Interviewer: The target is the toxin HicA from Acidobacteriota, possibly just one domain of it: MVPARELIRFLLRHGYRKVRQAGSHLILEHPTRKPLVIPVHAGDLPKGLFLKILKDADFTLEDFRRD

The starting binder is a nanobody, numbered sequentially along its chain: QVQLQESGGGLVQAGGSLTLSCAVSGLVSSIKVNGWFRQAPGKEREFVAAISVRSGSTYYTDSVKGRFTISRDNAKNTVFLQMNSLKPEDTAVYYCAALKEDFEDAYDLAILYDYWGQGTQVTVSS

Backbone model:
């Protein structure tokens, strides 16, 4: 499990912006990267989902750890 | 590292006013944004207001615009919420919160806030 807060902070630091929150899902957009949908209701993410969101945003785990 | 303590809650008649205070102590230089959230019984915590420590820019949820004012006394490290024209629907526990990063356009996301106070009850009677 990975805190959704830390992933969201990373994405906001790297050019993503909040578009809206739709219930328990946060919608982020970026000028040149894929839009993302992040479930936030539990506060934590399964590791598989965390890695998928990073990959969809075109970031590596090393990018996240360096931040 | 940072402690937040709310005060000023209480019982007030509809149409009345209250001022909430939040004393910020500890590593206060790390705080970039202060916020107020509230939670009514059986409801989720909701954003009320936020202020950027450096710029002084303020943000409000629509239901409190024109009635509530957030401010900060930088010398005393104290955050205020002036609540005027109170309505029964403003009844809630009010929480002071602090954020170590200034994320533009995301002040209303409770999940991002690093520190939380214990809350102070505000009850507005008709």
């Amino acid at each position: 499990m990975v805190p959704a807060r830390e992933l969201i902070r990373f994405l906001l630091r790297h050019g993503y912006r909040k578009v809206r929150q739709a219930g328990s899902h946060l919608i982020l957009e970026h000028p040149t990267r894929k839009p993302l949908v992040i479930p936030v209701h539990a506060g934590d993410l399964p590791k598989g989902l965390f890695l998928k969101i990073l990959k969809d945003a075109d970031f590596t785990l090393e990018d996240f750890r360096r931040d | 590292q940072v402690q937040l303590q709310e005060s000023g809650g209480g019982l007030v008649q509809a149409g009345g006013s209250l001022t909430l205070s939040c004393a910020v102590s500890g590593l206060v230089s790390s705080i970039k944004v202060n916020g107020w959230f509230r939670q009514a019984p059986g409801k989720e915590r909701e954003f009320v207001a936020a202020i950027s420590v450096r710029s002084g820019s303020t943000y409000y949820t629509d239901s409190v615009k024109g009635r509530f004012t957030i401010s900060r006394d930088n010398a005393k490290n104290t955050v205020f919420l002036q609540m005027n024209s109170l309505k029964p629907e403003d009844t809630a526990v009010y929480y002071c919160a602090a954020l170590k990063e200034d994320f533009e356009d995301a002040y209303d996301l409770a999940i991002l806030y690093d520190y939380w106070g214990q809350g102070t009850q505000v009850t507005v009677s008709s």

Where does it sit?

Designer: Its CDR3 loop lies across a positively charged site, where the target's helical R5, R9 and R13 and strand residue K18 accompany hydrophobic I8, L12 and L26. Every structure and binding outcome here is computed, not measured.

Interviewer: What does E101→Q do in the binder?

Designer: E101, in CDR3, forms a salt bridge with target R13. The variant is predicted to bind far worse, and it has no reliable placement. Glutamine keeps roughly the same shape, so the lost charge is the likely cause.

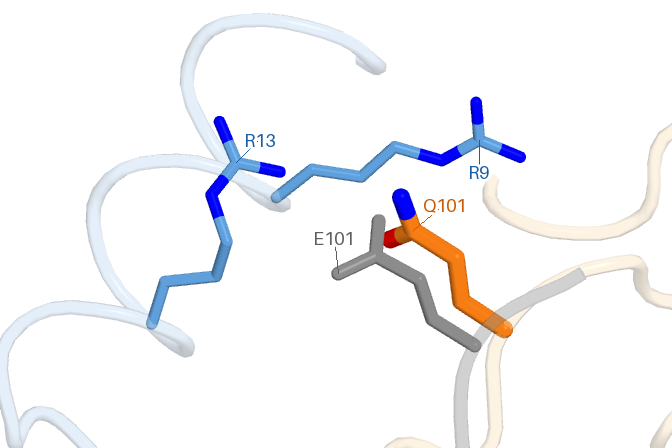
E101→Q beside target R9 and R13, with the old side chain gray, the new one orange and target residues blue. The close-ups each come from a single predicted structure, whose polar contacts are dashed; the discussion ignores those that don't recur across predictions.

Interviewer: And D105→G?

Designer: D105, also in CDR3, only grazes target K18. Predicted binding is improved, and this becomes the incumbent. Glycine also just grazes K18, while binder L112 gains contact with target L12. A small, uncharged residue may let the loop settle better.

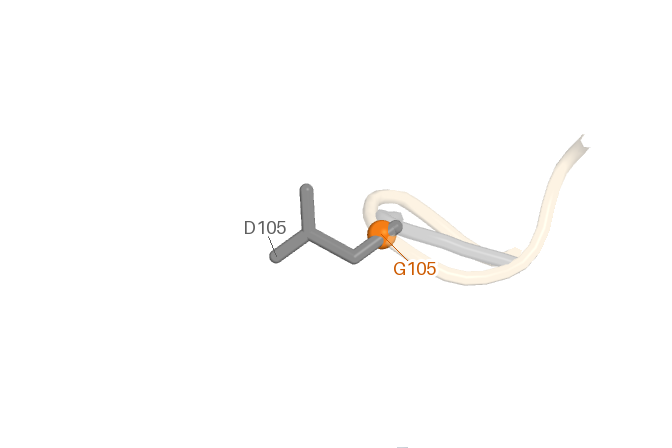
D105→G, with no target residue near enough to draw.

Interviewer: What about K32→P in CDR1?

Designer: K32 has no lasting target contact. The replacement is predicted to be neutral and is not kept. Binder E101 gains packing against target R13 while binder L112 leaves target L12, perhaps an even trade.

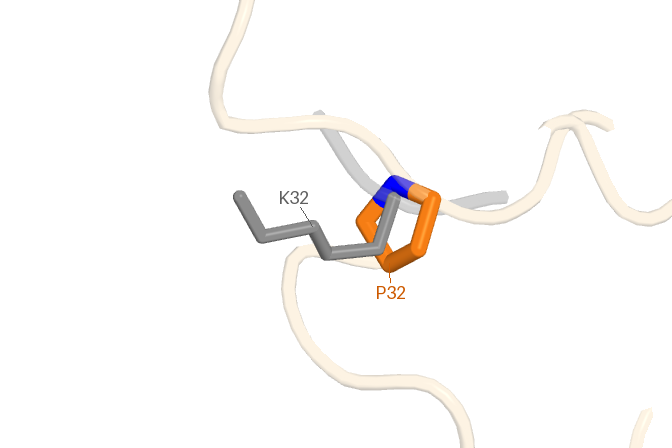
K32→P, with no target residue in drawing range.

Interviewer: Suppose R54→G, G105→T and A110→E come together?

Designer: Neither R54 in CDR2 nor A110 in CDR3 steadily touches the target, and G105 brushes its K18. Predicted binding is essentially unchanged, so the incumbent stays. T105 rests against K18 and hydrogen-bonds to its backbone, but binder L112 loses contacts with target R9 and L12, possibly cancelling the gain.

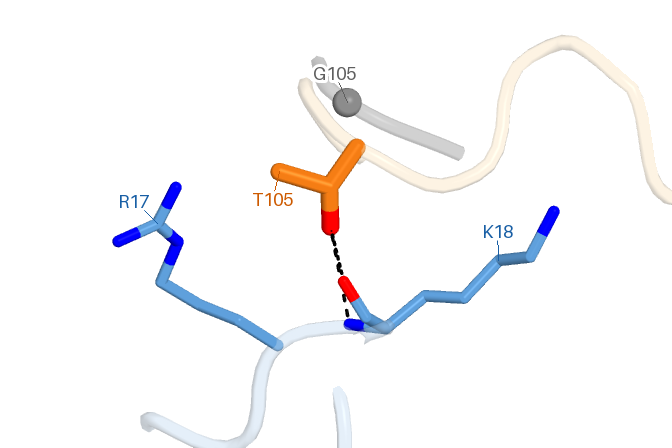
G105→T with target R17 and K18.

Interviewer: How about G105→V, L109→K and D114→F, all in CDR3?

Designer: G105 skims target K18, L109 lies against K18 and L26, and D114 forms salt bridges with R5 and R9. This variant ranks far lower, with no dependable pose. Lysine may be unwelcome at a hydrophobic contact beside another lysine, but no replacement is isolated.

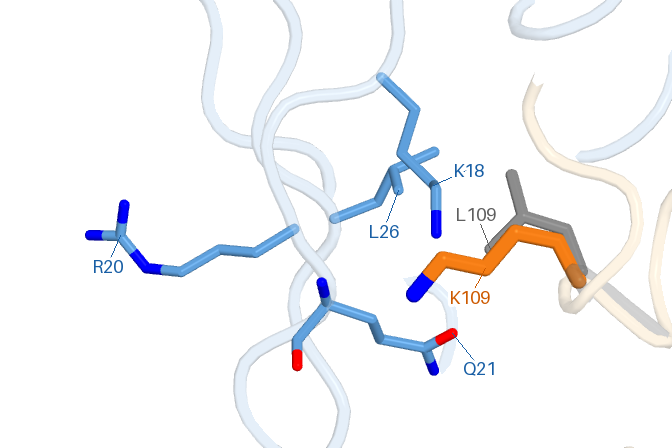
L109→K, overlaid on the earlier design's pose, with target K18, R20, Q21 and L26.

Interviewer: What of R54→S, L99→M and G105→S?

Designer: R54 and the CDR3 residue L99 lack steady contacts, and G105 hardly reaches target K18. The predicted effect is positive, and all three carry forward. S105 nestles against target R17 and K18 and hydrogen-bonds to the K18 backbone. Binder E101, F103 and A106 gain contacts with target R9, R13 and K18 respectively, although binder L112 loses its R9 hydrogen bond and L12 packing. Serine's small polar side chain plausibly helps, but its share cannot be separated here.

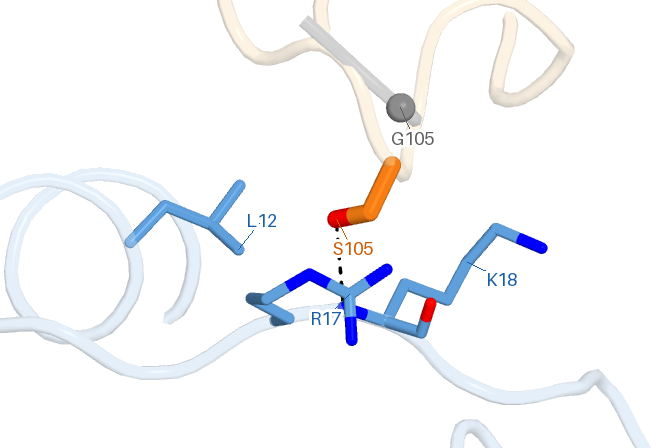
G105→S with target L12, R17 and K18.

Interviewer: And F103→V, S105→Q and L112→V?

Designer: Within CDR3, F103 covers target R9, L12 and R13, S105 holds R17 and K18, and L112 leans on R9. Predicted binding is greatly reduced, and no convincing complex emerges. The valines may leave gaps, or glutamine may crowd the strand.

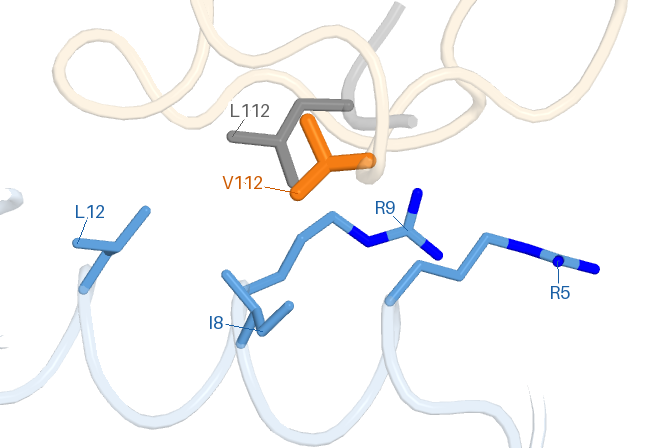
L112→V with target R5, I8, R9 and L12.

Interviewer: What happens with E101→Y, S105→Y and L109→Y?

Designer: E101 pairs with target R9 and R13, S105 meets R17 and K18, and L109 touches L26. The predicted effect is strongly negative, leaving the pose uncertain. Losing the acid and accommodating three rings could both contribute.

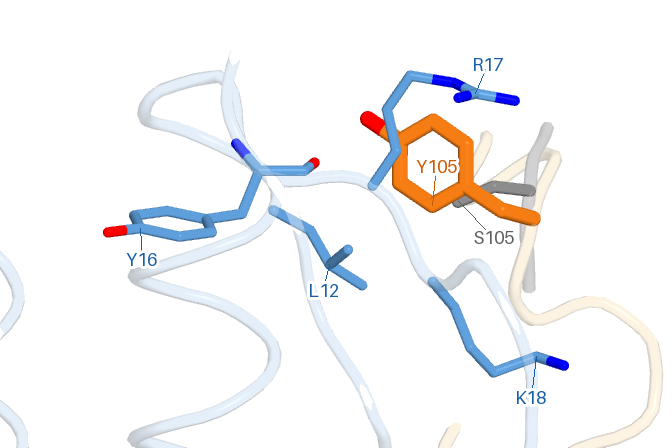
S105→Y, overlaid on the earlier design's pose, with target L12, Y16, R17 and K18.

Interviewer: What about S105→D alone, restoring the starting residue?

Designer: S105 has its packing on target R17 and K18 and its bond to the K18 backbone. The variant ranks lower. Aspartate retains only the R17 contact, and binder A106 loses K18. This suggests serine itself matters, and that nearby positive charges do not guarantee an acid a salt bridge.

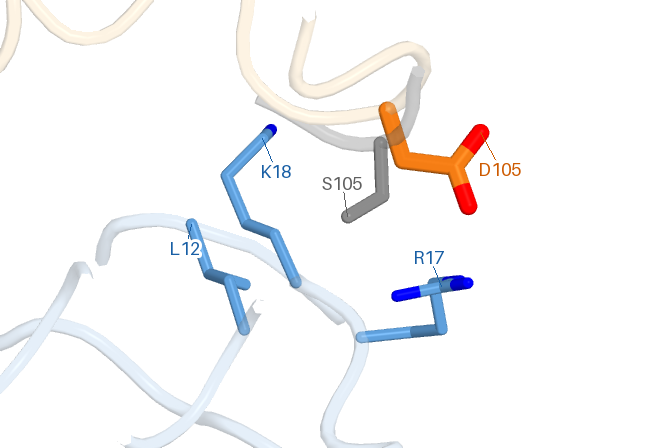
S105→D with target L12, R17 and K18.

Interviewer: And an acid elsewhere, F103→D?

Designer: The F103 ring spans target R9, L12 and R13. This replacement is predicted to be highly deleterious. Aspartate scarcely reaches L12, binder E101 loses its R13 salt bridge, and binder S105 lets go of target K18. The ring probably anchors the loop against leucine and the arginines' hydrocarbon stems.

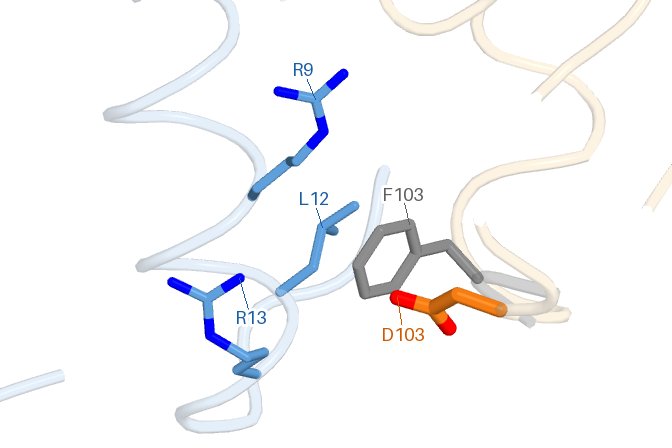
F103→D with target R9, L12 and R13.

Interviewer: How does F103→L fare?

Designer: It replaces the same ring on target R9, L12 and R13, and is predicted to bind much worse. Leucine reaches R9 and L12 but not R13, and binder S105 and A106 stop packing against target K18. Hydrophobicity alone seems insufficient without the broad, flat ring.

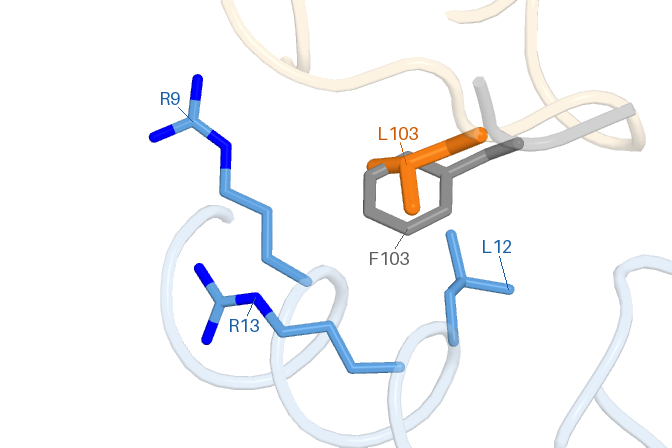
F103→L with target R9, L12 and R13.

Interviewer: And F103→Y?

Designer: This adds a hydroxyl to the ring lying on those three target residues. Predicted binding is reduced, though less severely. Tyrosine keeps R9 and L12 but misses R13, and binder E101 loses its bridge to R9. The hydroxyl may shift an otherwise suitable ring.

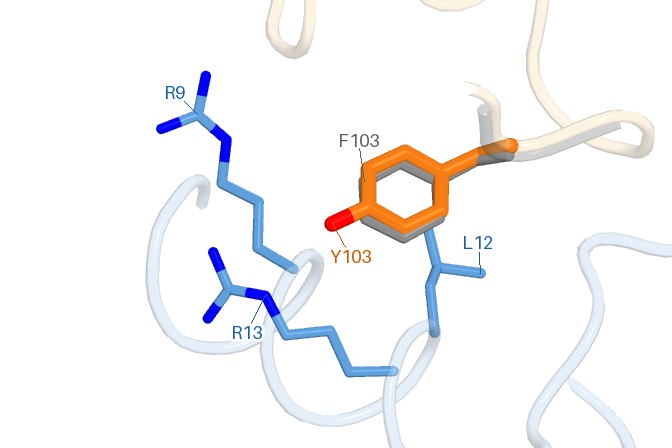
F103→Y with target R9, L12 and R13.

Interviewer: What does D114→Y do?

Designer: D114 pairs its charge with target R5 and R9. The variant ranks far lower, even though tyrosine lies against both arginines and hydrogen-bonds to target E6 and R9. Those contacts apparently fail to offset the added bulk or lost charge.

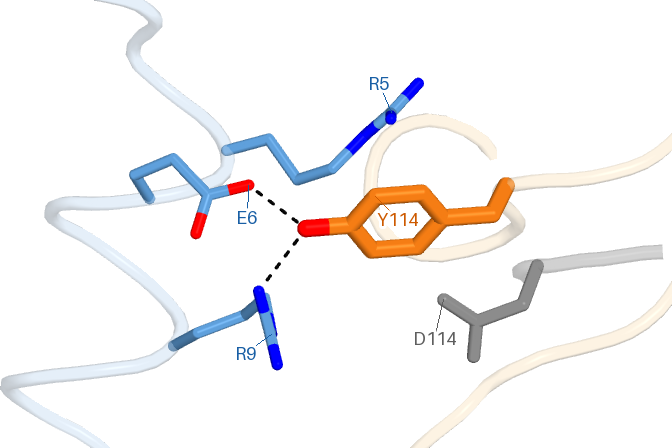
D114→Y with target R5, E6 and R9.

Interviewer: And S105→I?

Designer: Serine sits against target R17 and K18, bonded to the latter's backbone. The predicted effect is sharply negative. Isoleucine touches only R17, and binder A106 also loses K18. A bulky side chain without a hydroxyl probably fits poorly against this strand.

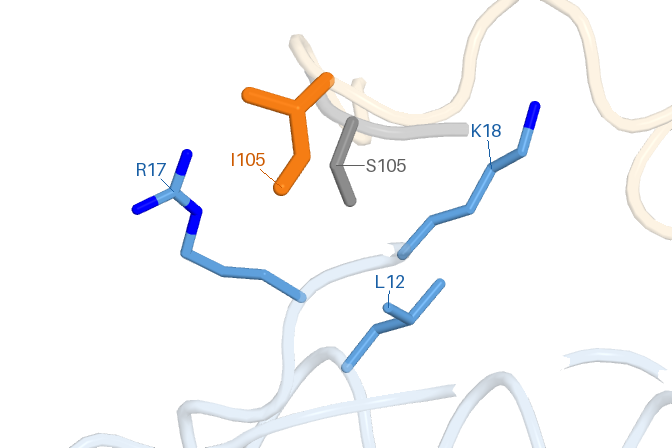
S105→I with target L12, R17 and K18.

Interviewer: What if K32→A, F103→D and S105→D are combined?

Designer: K32 has no stable partner, whereas F103 contacts the target's helix and S105 its strand. Predicted binding is much reduced, with no trustworthy pose. Each aspartate is unfavorable alone, so they probably suffice to explain it.

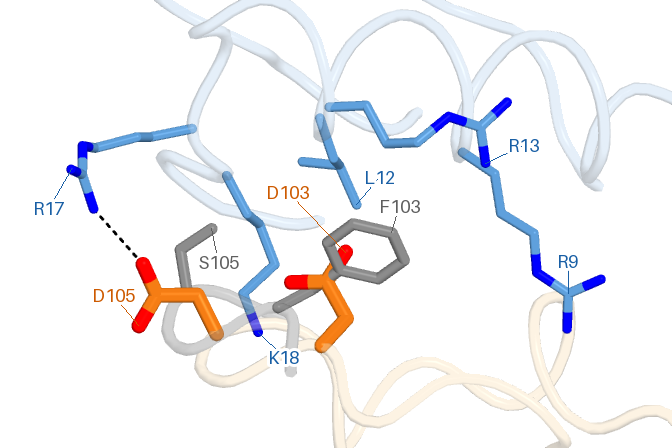
S105→D and F103→D with target R9, L12, R13, R17 and K18.

Interviewer: How about D108→P in CDR3?

Designer: D108 makes a salt bridge with target K18. The variant is predicted to bind far worse. Proline makes only glancing contact with K18, and it may distort the loop as well as removing the charge.

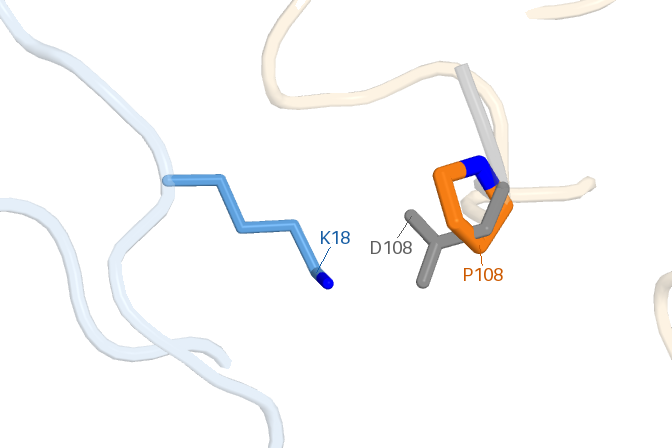
D108→P with target K18.

Interviewer: And its neighbor, Y107→R?

Designer: Y107 makes no persistent target contact. The replacement is predicted to be beneficial and joins the incumbent. Arginine has no steady partner on the target either, so the contacts do not explain the gain.

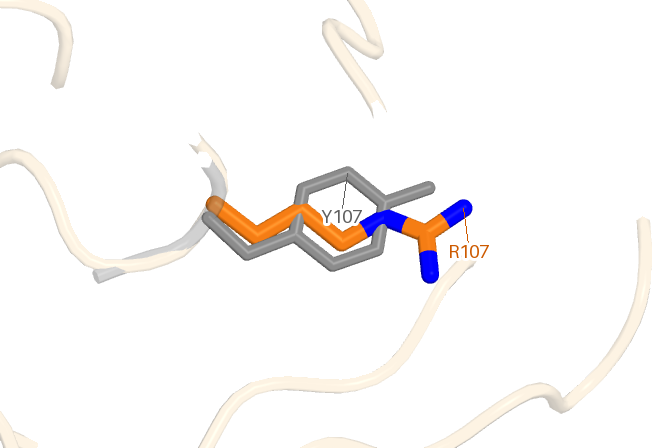
Y107→R, with no target residue close enough to show.

Interviewer: What about D114→Q?

Designer: D114 still bridges target R5 and R9. Predicted binding is about unchanged, and aspartate stays. Glutamine merely brushes R9, while binder L112 regains a backbone hydrogen bond with that arginine. The charge therefore looks dispensable here, pointing to bulk as tyrosine's likelier problem.

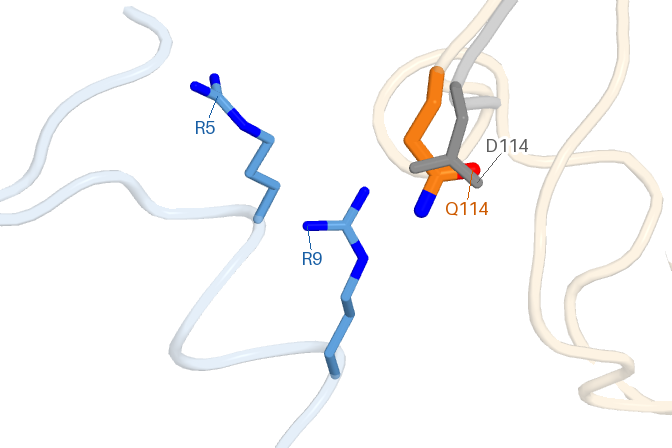
D114→Q with target R5 and R9.

Interviewer: Which design ranks highest overall?

Designer: The one carrying R54→S, L99→M, D105→S and Y107→R. It has a confidently modelled interface and is predicted to bind far better than the start: QVQLQESGGGLVQAGGSLTLSCAVSGLVSSIKVNGWFRQAPGKEREFVAAISVSSGSTYYTDSVKGRFTISRDNAKNTVFLQMNSLKPEDTAVYYCAAMKEDFESARDLAILYDYWGQGTQVTVSS

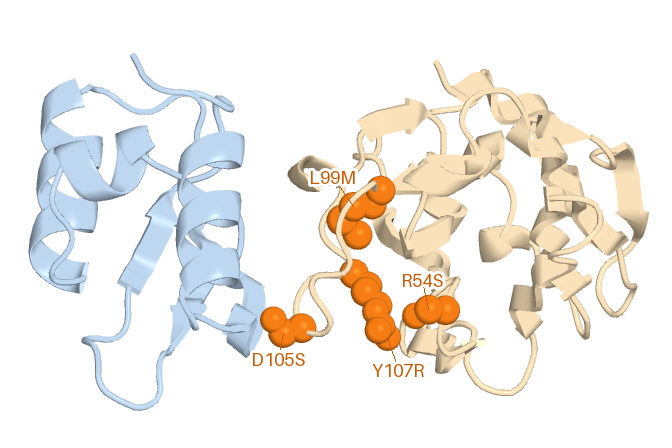
The final complex, with the target pale blue, the binder pale orange and side chains that differ from the start as orange spheres.

Interviewer: What does this target want from a binder?

Designer: The predictions favor a CDR3 with phenylalanine at 103, covering target R9, L12 and R13, and acids at 101 and 108, pairing with target R13 and K18. At 105 they favor serine, small and able to hydrogen-bond to the K18 backbone. Binder L109, I111 and L112 supply hydrophobic packing against target L26, R5 and I8, though none is varied alone. Position 114 accepts aspartate or glutamine, and arginine is favored at 107 for unclear reasons.

They disfavor removing the acids at 101 or 108, shrinking or hydroxylating the ring at 103, and putting bulky side chains at 105 or 114. Even on this positive surface, aspartate at 103 or 105 reduces predicted binding, so an acid seems useful only where it can reach a partner without displacing a better contact.